Side-chain choices for a nanobody against an archaeal winged-helix protein

The site posed a mixed chemical problem: a binder had to cover greasy helical side chains bordered by glutamates, while also meeting the exposed backbone of a strand near the N-terminus. The target was the F-93 winged-helix domain-containing protein from Halobacteria, or possibly one domain of it. All structures and outcomes here came from computed predictions, and no affinity was measured.

Target sequence: MALVDERKVQVLDYIHDNEPITGYDIASDKDNDIDYTQSYIYDVLGELEDEGMIEVADREPEGRKRVHYQLTENGRLLLEALDRIDP

Starting nanobody: QVQLQESGGGLVQAGGSLRLSCAASGSIYSNSLVGWYRQAPGKLRELVAAITSLGVTTYADSVKGRFTISRDNAKNTVYLQMNSLKAEDTAVYYCNALKIIDGESYRYWGQGTQVTVSS

Folding the sequences together gives this model.
């Protein structure tokens, strides 16, 4: 049974404010409130995707082939239930 | 449209257990979240636990390890199992459904059920 804790809520909040966004951009933003190592961010993103909270919005066709994420409808509903976003 | 009916509230001694039920009259199978909120006298309503249509859960810190939210899709019902109850858990508990319809979210509230924990 999957659980969304505060660390995951912080990542969902950040994606909501900045979507579509890459894991690299999340891990590289020194001004965000997320206190994670770079490798930990990718682990959290993978968990959120598996849980259906975020989804791939776009893939870069060339170069580093980075993945852009956005919230799913379920991710938005969770943030709304937590009063993090308005309807 | 979704209508919600809570049941299972009552008076219980500290350390005891109760199971709340939230029966829905409309579909909560997809693009929805059901949450249990509570409100004690003189306090703001707070989220206690929520479960998405995919089974993903979240809990308030104050109830983690004591409360379990679950869903039974065949009965269109969401449950809150409350164990190790404390006096501070005394409140009216409200079921709330958030559902996306045509790209917009809507909230539906039950009437509430009283939980009273005596010491």

Residues are numbered sequentially along each chain, without an antibody numbering scheme. In the starting model, the binder's CDR2 ran alongside target residues M1 to V4, while CDR1, CDR3 and part of the framework met the target helix spanning E73 to L82. Each mutant was built from, and compared with, the best design so far, called the working design.

1. S32L replaced a CDR1 serine that only grazed target N74 and L77. It yielded a binder predicted to grip the target far less firmly than the starting design. The model could not place the mutant reliably, so its new contacts were unknown. Leucine might seem a natural partner for L77, but there may have been too little room for it.

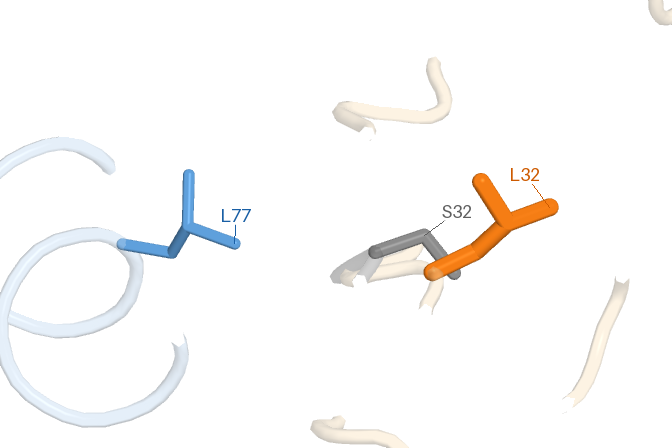
S32L beside target L77, with the old side chain in gray, the new one in orange and target residues in blue. The close-ups each come from a single predicted structure, whose polar contacts are dashed; the discussion ignores those that don't recur across predictions.

2. S53Y altered a CDR2 serine at the fringe of target N74, and I100F altered a CDR3 isoleucine resting against target E73 and L77. When both were introduced, predicted binding was greatly weakened. No dependable binding geometry emerged. Either aromatic ring could have crowded the helix, and their effects could not be separated.

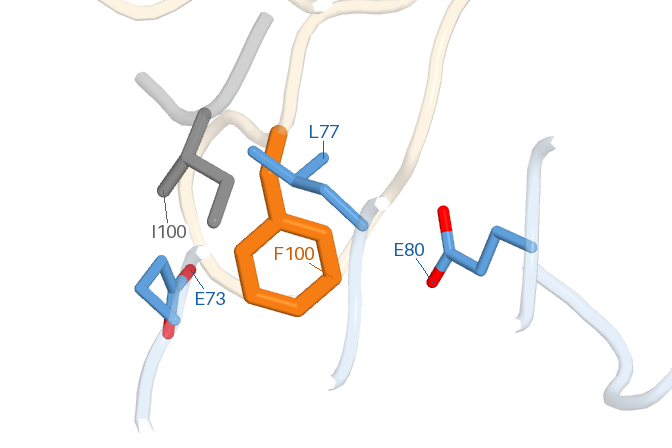
I100F with target E73, L77 and E80.

3. N31M in CDR1 and S105N in CDR3 changed residues that hydrogen-bonded to target E73 and E80, respectively. The pair rendered the binder much less potent at binding in the prediction. Its position on the target became uncertain. Methionine cannot donate a side-chain hydrogen bond, and asparagine reaches further than serine, so either glutamate may have lost a well-placed partner.

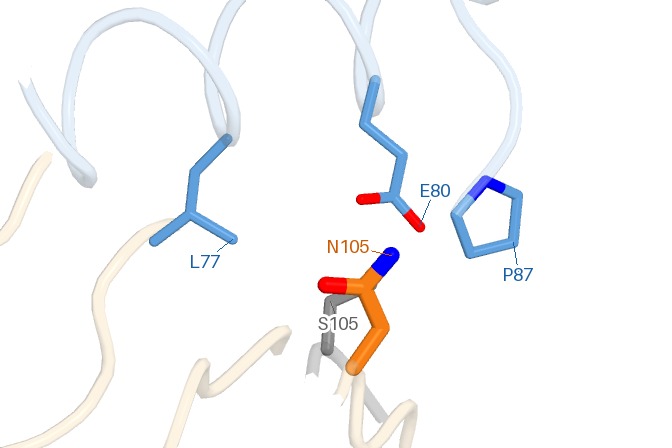
S105N laid onto the earlier design's pose, with target L77, E80 and P87.

4. L98V shortened a CDR3 leucine that lay against target E80 and A81. The computed result was a large loss in affinity. The complex was too uncertain to show new contacts. Valine is also hydrophobic, but it branches closer to the backbone and probably could not reach the surface that leucine covered.

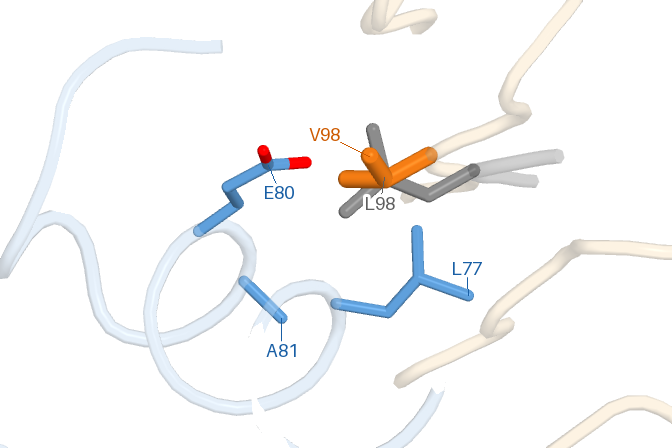
L98V with target L77, E80 and A81.

5. L54R put a positive charge in CDR2, where leucine had skimmed target E51, G52 and N74. It produced much looser predicted binding than the working design. The model settled on no trustworthy arrangement, and the leucine's slight contacts did not explain so large a drop. A nearby glutamate was apparently not enough to make arginine useful.

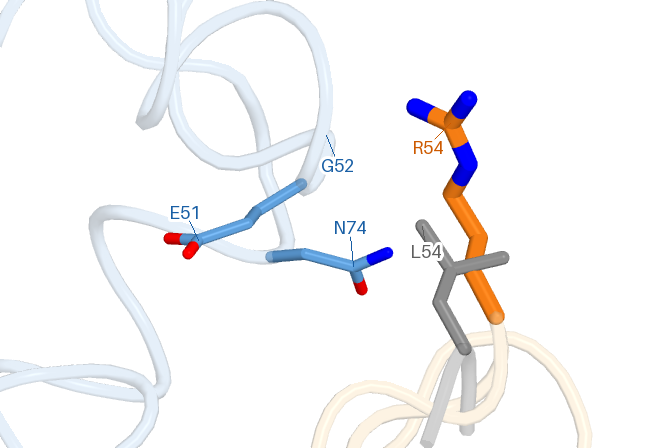
L54R with target E51, G52 and N74.

6. T57V changed a CDR2 threonine that touched target M1, paired its backbone with target A2 and V4, and made a further hydrogen bond to the A2 backbone. The mutant was predicted to grip more firmly and became the working design. Valine gave up that further bond but kept the backbone pairing and lay against both M1 and L3 of the target. Exchanging a hydroxyl for a methyl preserves the branched shape that suits a strand, and probably matched these greasy neighbours better.

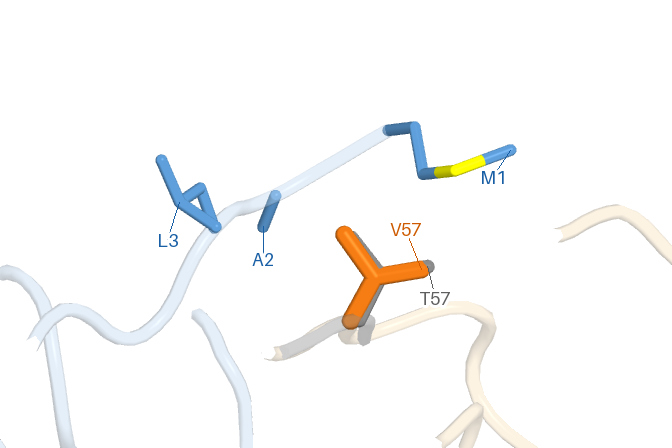
T57V with target M1, A2 and L3.

7. G55D added a side chain to a CDR2 glycine that had been in marginal contact with target M1 and A2. Predicted binding improved, and the substitution was carried forward. The backbone of D55 now hydrogen-bonded to that of target A2. Since the carboxylate showed no partner on the target, the benefit may have come through the shape of the loop.

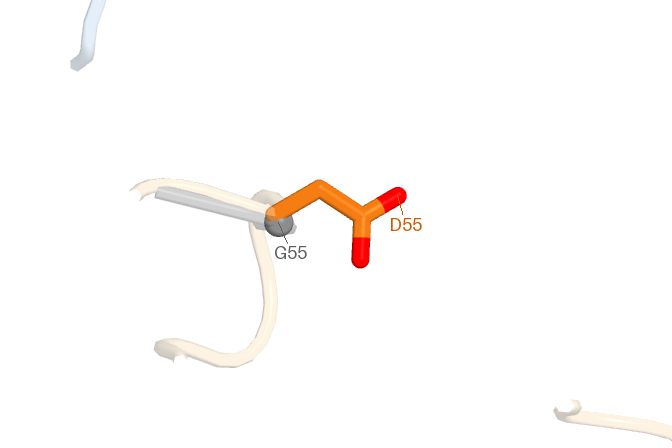
G55D, with no target residue close enough to be drawn.

8. S32L, at the CDR1 serine near target N74 and L77, was combined with I51G, at a CDR2 isoleucine that brushed target M1. Together they rendered the binder far less potent in the model. No reliable complex was obtained. S32L had already done similar damage alone, so the cost of I51G was unknown, although glycine could have removed support beneath the loop.

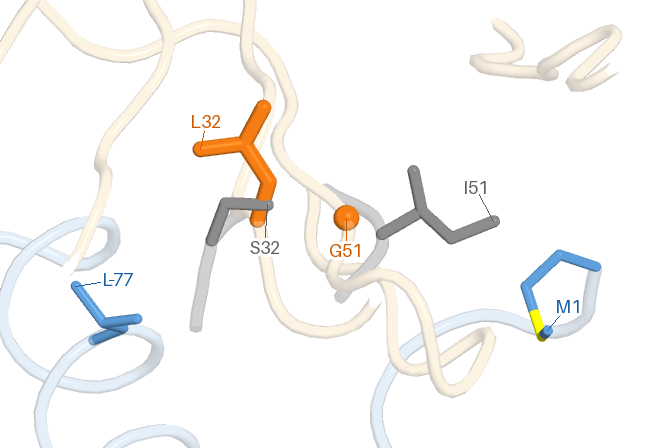
S32L and I51G with target M1 and L77.

9. Y59R exchanged a CDR2 tyrosine that leaned on target L3. The prediction showed essentially no change in affinity, and tyrosine was retained. Arginine also leaned on L3, while the backbone bond between binder D55 and target A2 disappeared. The hydrocarbon stem of arginine could presumably stand in for the ring.

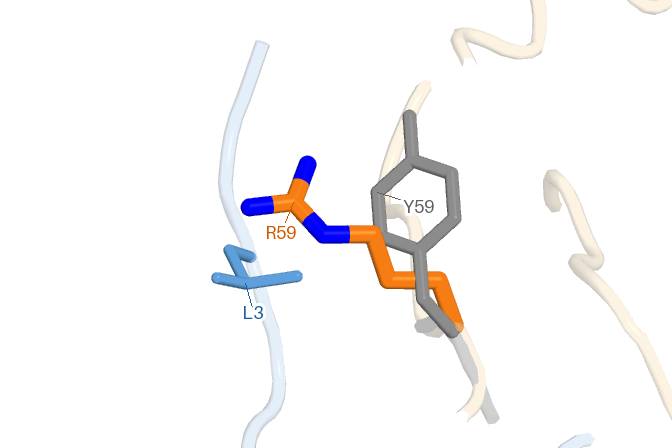
Y59R with target L3.

10. S32A trimmed the CDR1 serine bordering target N74 and L77, and I100M replaced the CDR3 isoleucine against target E73 and L77. The pair produced tighter predicted binding, and both entered the working design. A32 had no persistent target contact, whereas M100 kept the old contacts and reached target R76. Binder S53 gained a hydrogen bond to target N74, while the bonds from binder N31 to target E73 and binder D55 to target A2 were lost. Flexible methionine may have fitted the helix better, and alanine avoided leucine's bulk, but neither could be credited alone.

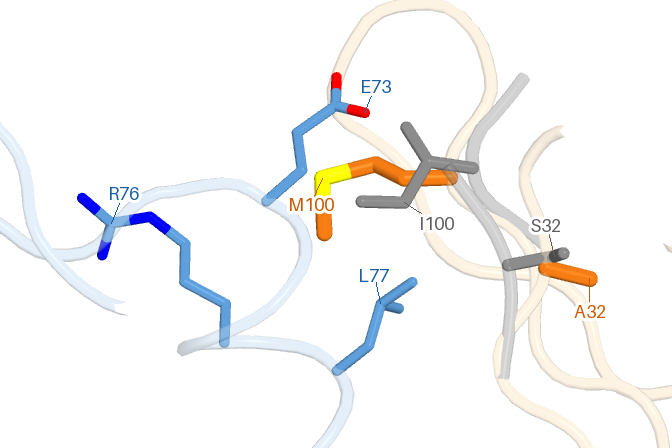
I100M and S32A with target E73, R76 and L77.

11. I28V changed a CDR1 residue with no lasting target contact, and T58V changed a CDR2 threonine that hydrogen-bonded to the backbone of target V4 and touched L78. The mutant was expected to grip about as firmly as the working design, and was not adopted. V58 lost the hydrogen bond but touched both L78 and L82 of the target, and binder D55 regained its backbone bond to target A2. These gains may have offset the missing hydroxyl.

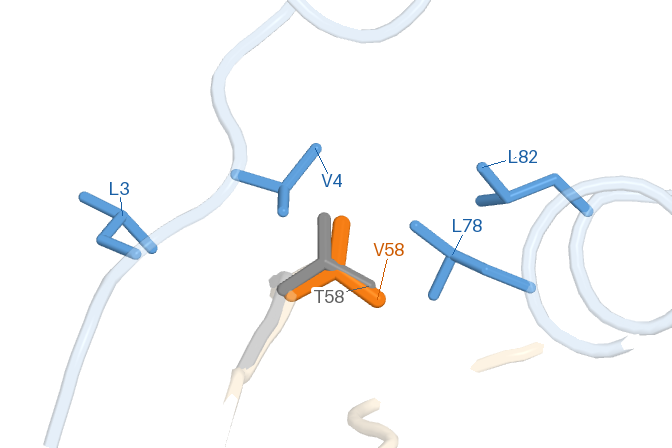
T58V with target L3, V4, L78 and L82.

12. Y29F and V34M altered CDR1 residues that did not consistently touch the target. With both introduced, modelled binding improved, and this mutant became the working design. Neither new side chain made a steady contact, so the interface did not explain the gain. One or both might have helped position the loop carrying binder L33.

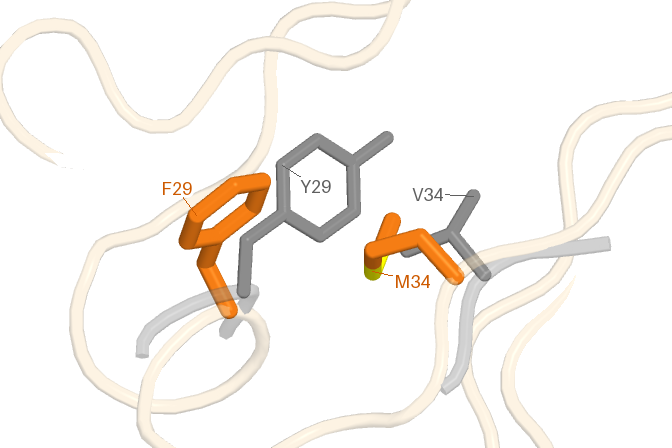
Y29F and V34M, with no target residue close enough to be drawn.

13. L33G removed the CDR1 side chain nestled among target L77, L78 and A81. This rendered the binder far less potent at binding, according to the prediction. The model could no longer place it with confidence. Glycine probably left this hydrophobic patch uncovered and may also have loosened the loop.

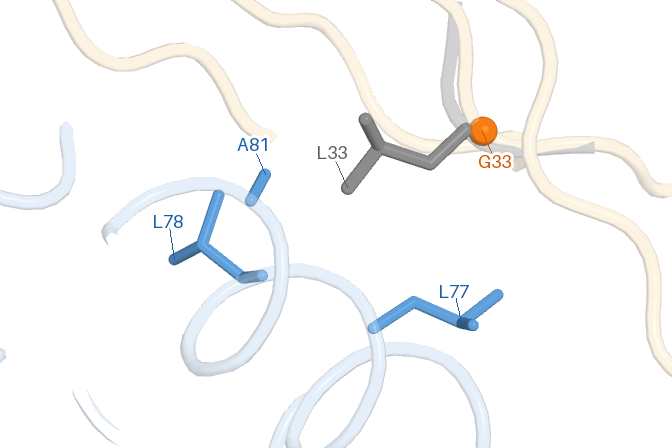
L33G laid onto the earlier design's pose, with target L77, L78 and A81.

14. L33G, removing the same contacts with target L77, L78 and A81, was paired with S105D, at the CDR3 serine bonded to target E80. The outcome was a large loss in computed affinity. The binding geometry was again unresolved. Aspartate would be expected to repel E80, but L33G alone was enough for a loss of this kind.

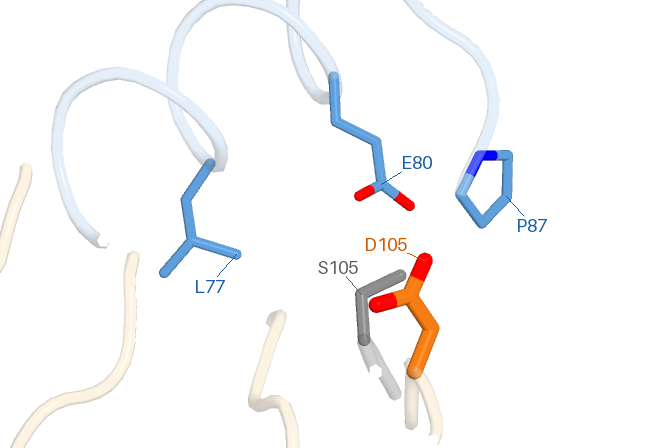
S105D laid onto the earlier design's pose, with target L77, E80 and P87.

15. L98D and S105A both fell in CDR3, where the leucine now touched target L77, E80 and A81 and the serine bonded to E80. They produced much looser predicted binding. No credible complex was found. Aspartate brought negative charge to a partly greasy surface beside a glutamate, and alanine removed a hydrogen-bond donor, so either could have been responsible.

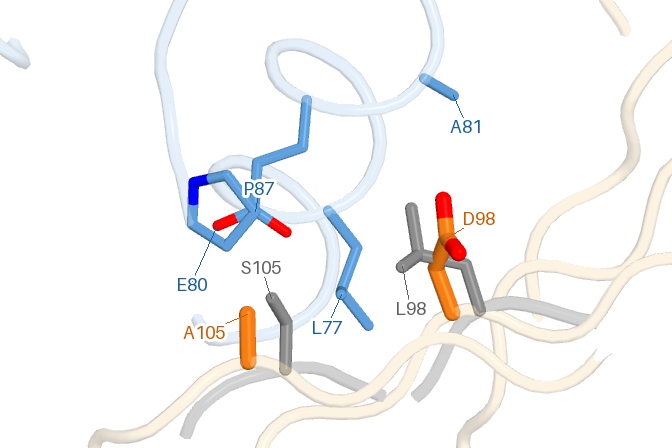
L98D and S105A with target L77, E80, A81 and P87.

16. L33F enlarged the CDR1 leucine that sat among target L77, L78 and A81. The resulting binder was predicted to grip far less firmly. Phenylalanine touched target N74, L77 and L78 but no longer A81, and binder T52 and S53 both lost their interactions with N74. Taken with L33G, this suggested a patch suited to leucine's size and shape, which glycine underfilled and a ring disturbed.

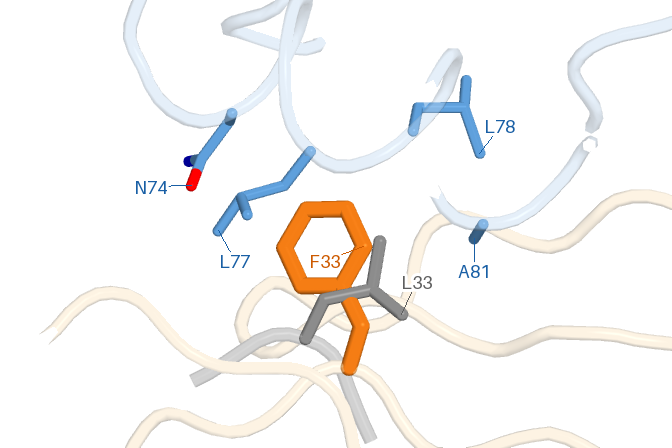
L33F with target N74, L77, L78 and A81.

17. S53R and D55F changed CDR2, where the serine hydrogen-bonded to target N74 and the aspartate only skirted target M1 and A2. Predicted binding was weakened, and the pair was set aside. R53 merely grazed N74, and binder L33 lost contact with target A81. F55 formed the backbone bond to A2, showing that this bond did not require aspartate. Losing the short polar link to N74 was a plausible cause, though it was not tested alone.

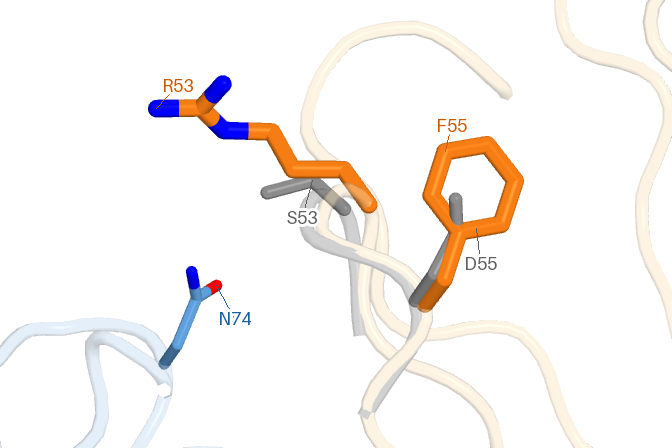
D55F and S53R with target N74.

18. V56L lengthened a CDR2 valine touching target A2, V4, E51 and M53, while T58N replaced the threonine that bonded to the target V4 backbone and touched L78. In the model, the pair rendered the binder less potent, and it was not kept. L56 lost contact with A2, N58 kept the hydrogen bond but traded L78 for L82, and binder T52 slipped away from target N74. Both substitutions removed branching next to the backbone, which may have suited this strand.

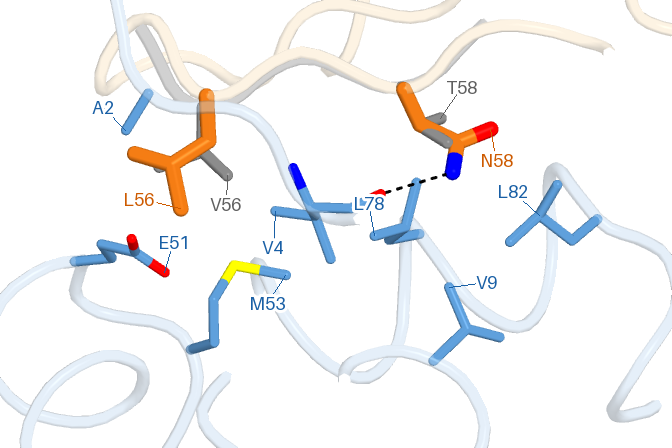
V56L and T58N with target A2, V4, V9, E51, M53, L78 and L82.

The best design overall was mutant 12, carrying Y29F, S32A, V34M, G55D, T57V and I100M. Its interface was modelled with confidence, and its predicted binding was far better than that of the starting nanobody.

Final nanobody: QVQLQESGGGLVQAGGSLRLSCAASGSIFSNALMGWYRQAPGKLRELVAAITSLDVVTYADSVKGRFTISRDNAKNTVYLQMNSLKAEDTAVYYCNALKMIDGESYRYWGQGTQVTVSS

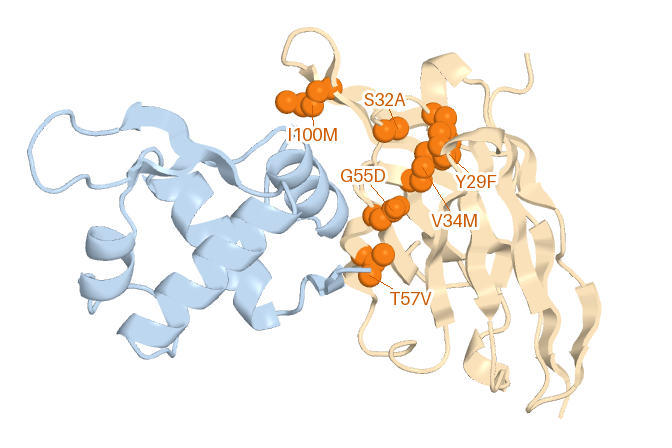
The final complex, with the target in pale blue, the binder in pale orange and side chains that differ from the start as orange spheres.

Against the target's helix, the predictions favored well-fitted aliphatic side chains: binder L33 over L77, L78 and A81, and binder L98 over L77, E80 and A81. Binder M100 lay beside target E73 and L77, and the untested framework L47 covered target A81 and L82. Along the target's strand, they favored backbone pairing with A2 and V4, supported by short, branched binder residues: V56, V57, and threonine or valine at 58. Binder position 59 accepted tyrosine or arginine against target L3.

At the polar rim, the favored design kept binder S53 bonded to target N74, and binder S105 and R107 bonded to target E80, although none was tested in isolation. It also carried D55 and the F29 and M34 pair, whose side chains made no steady target contact. The predictions argued against leucine at binder position 32, arginine at 54, glycine or phenylalanine at 33, and a shorter side chain at 98.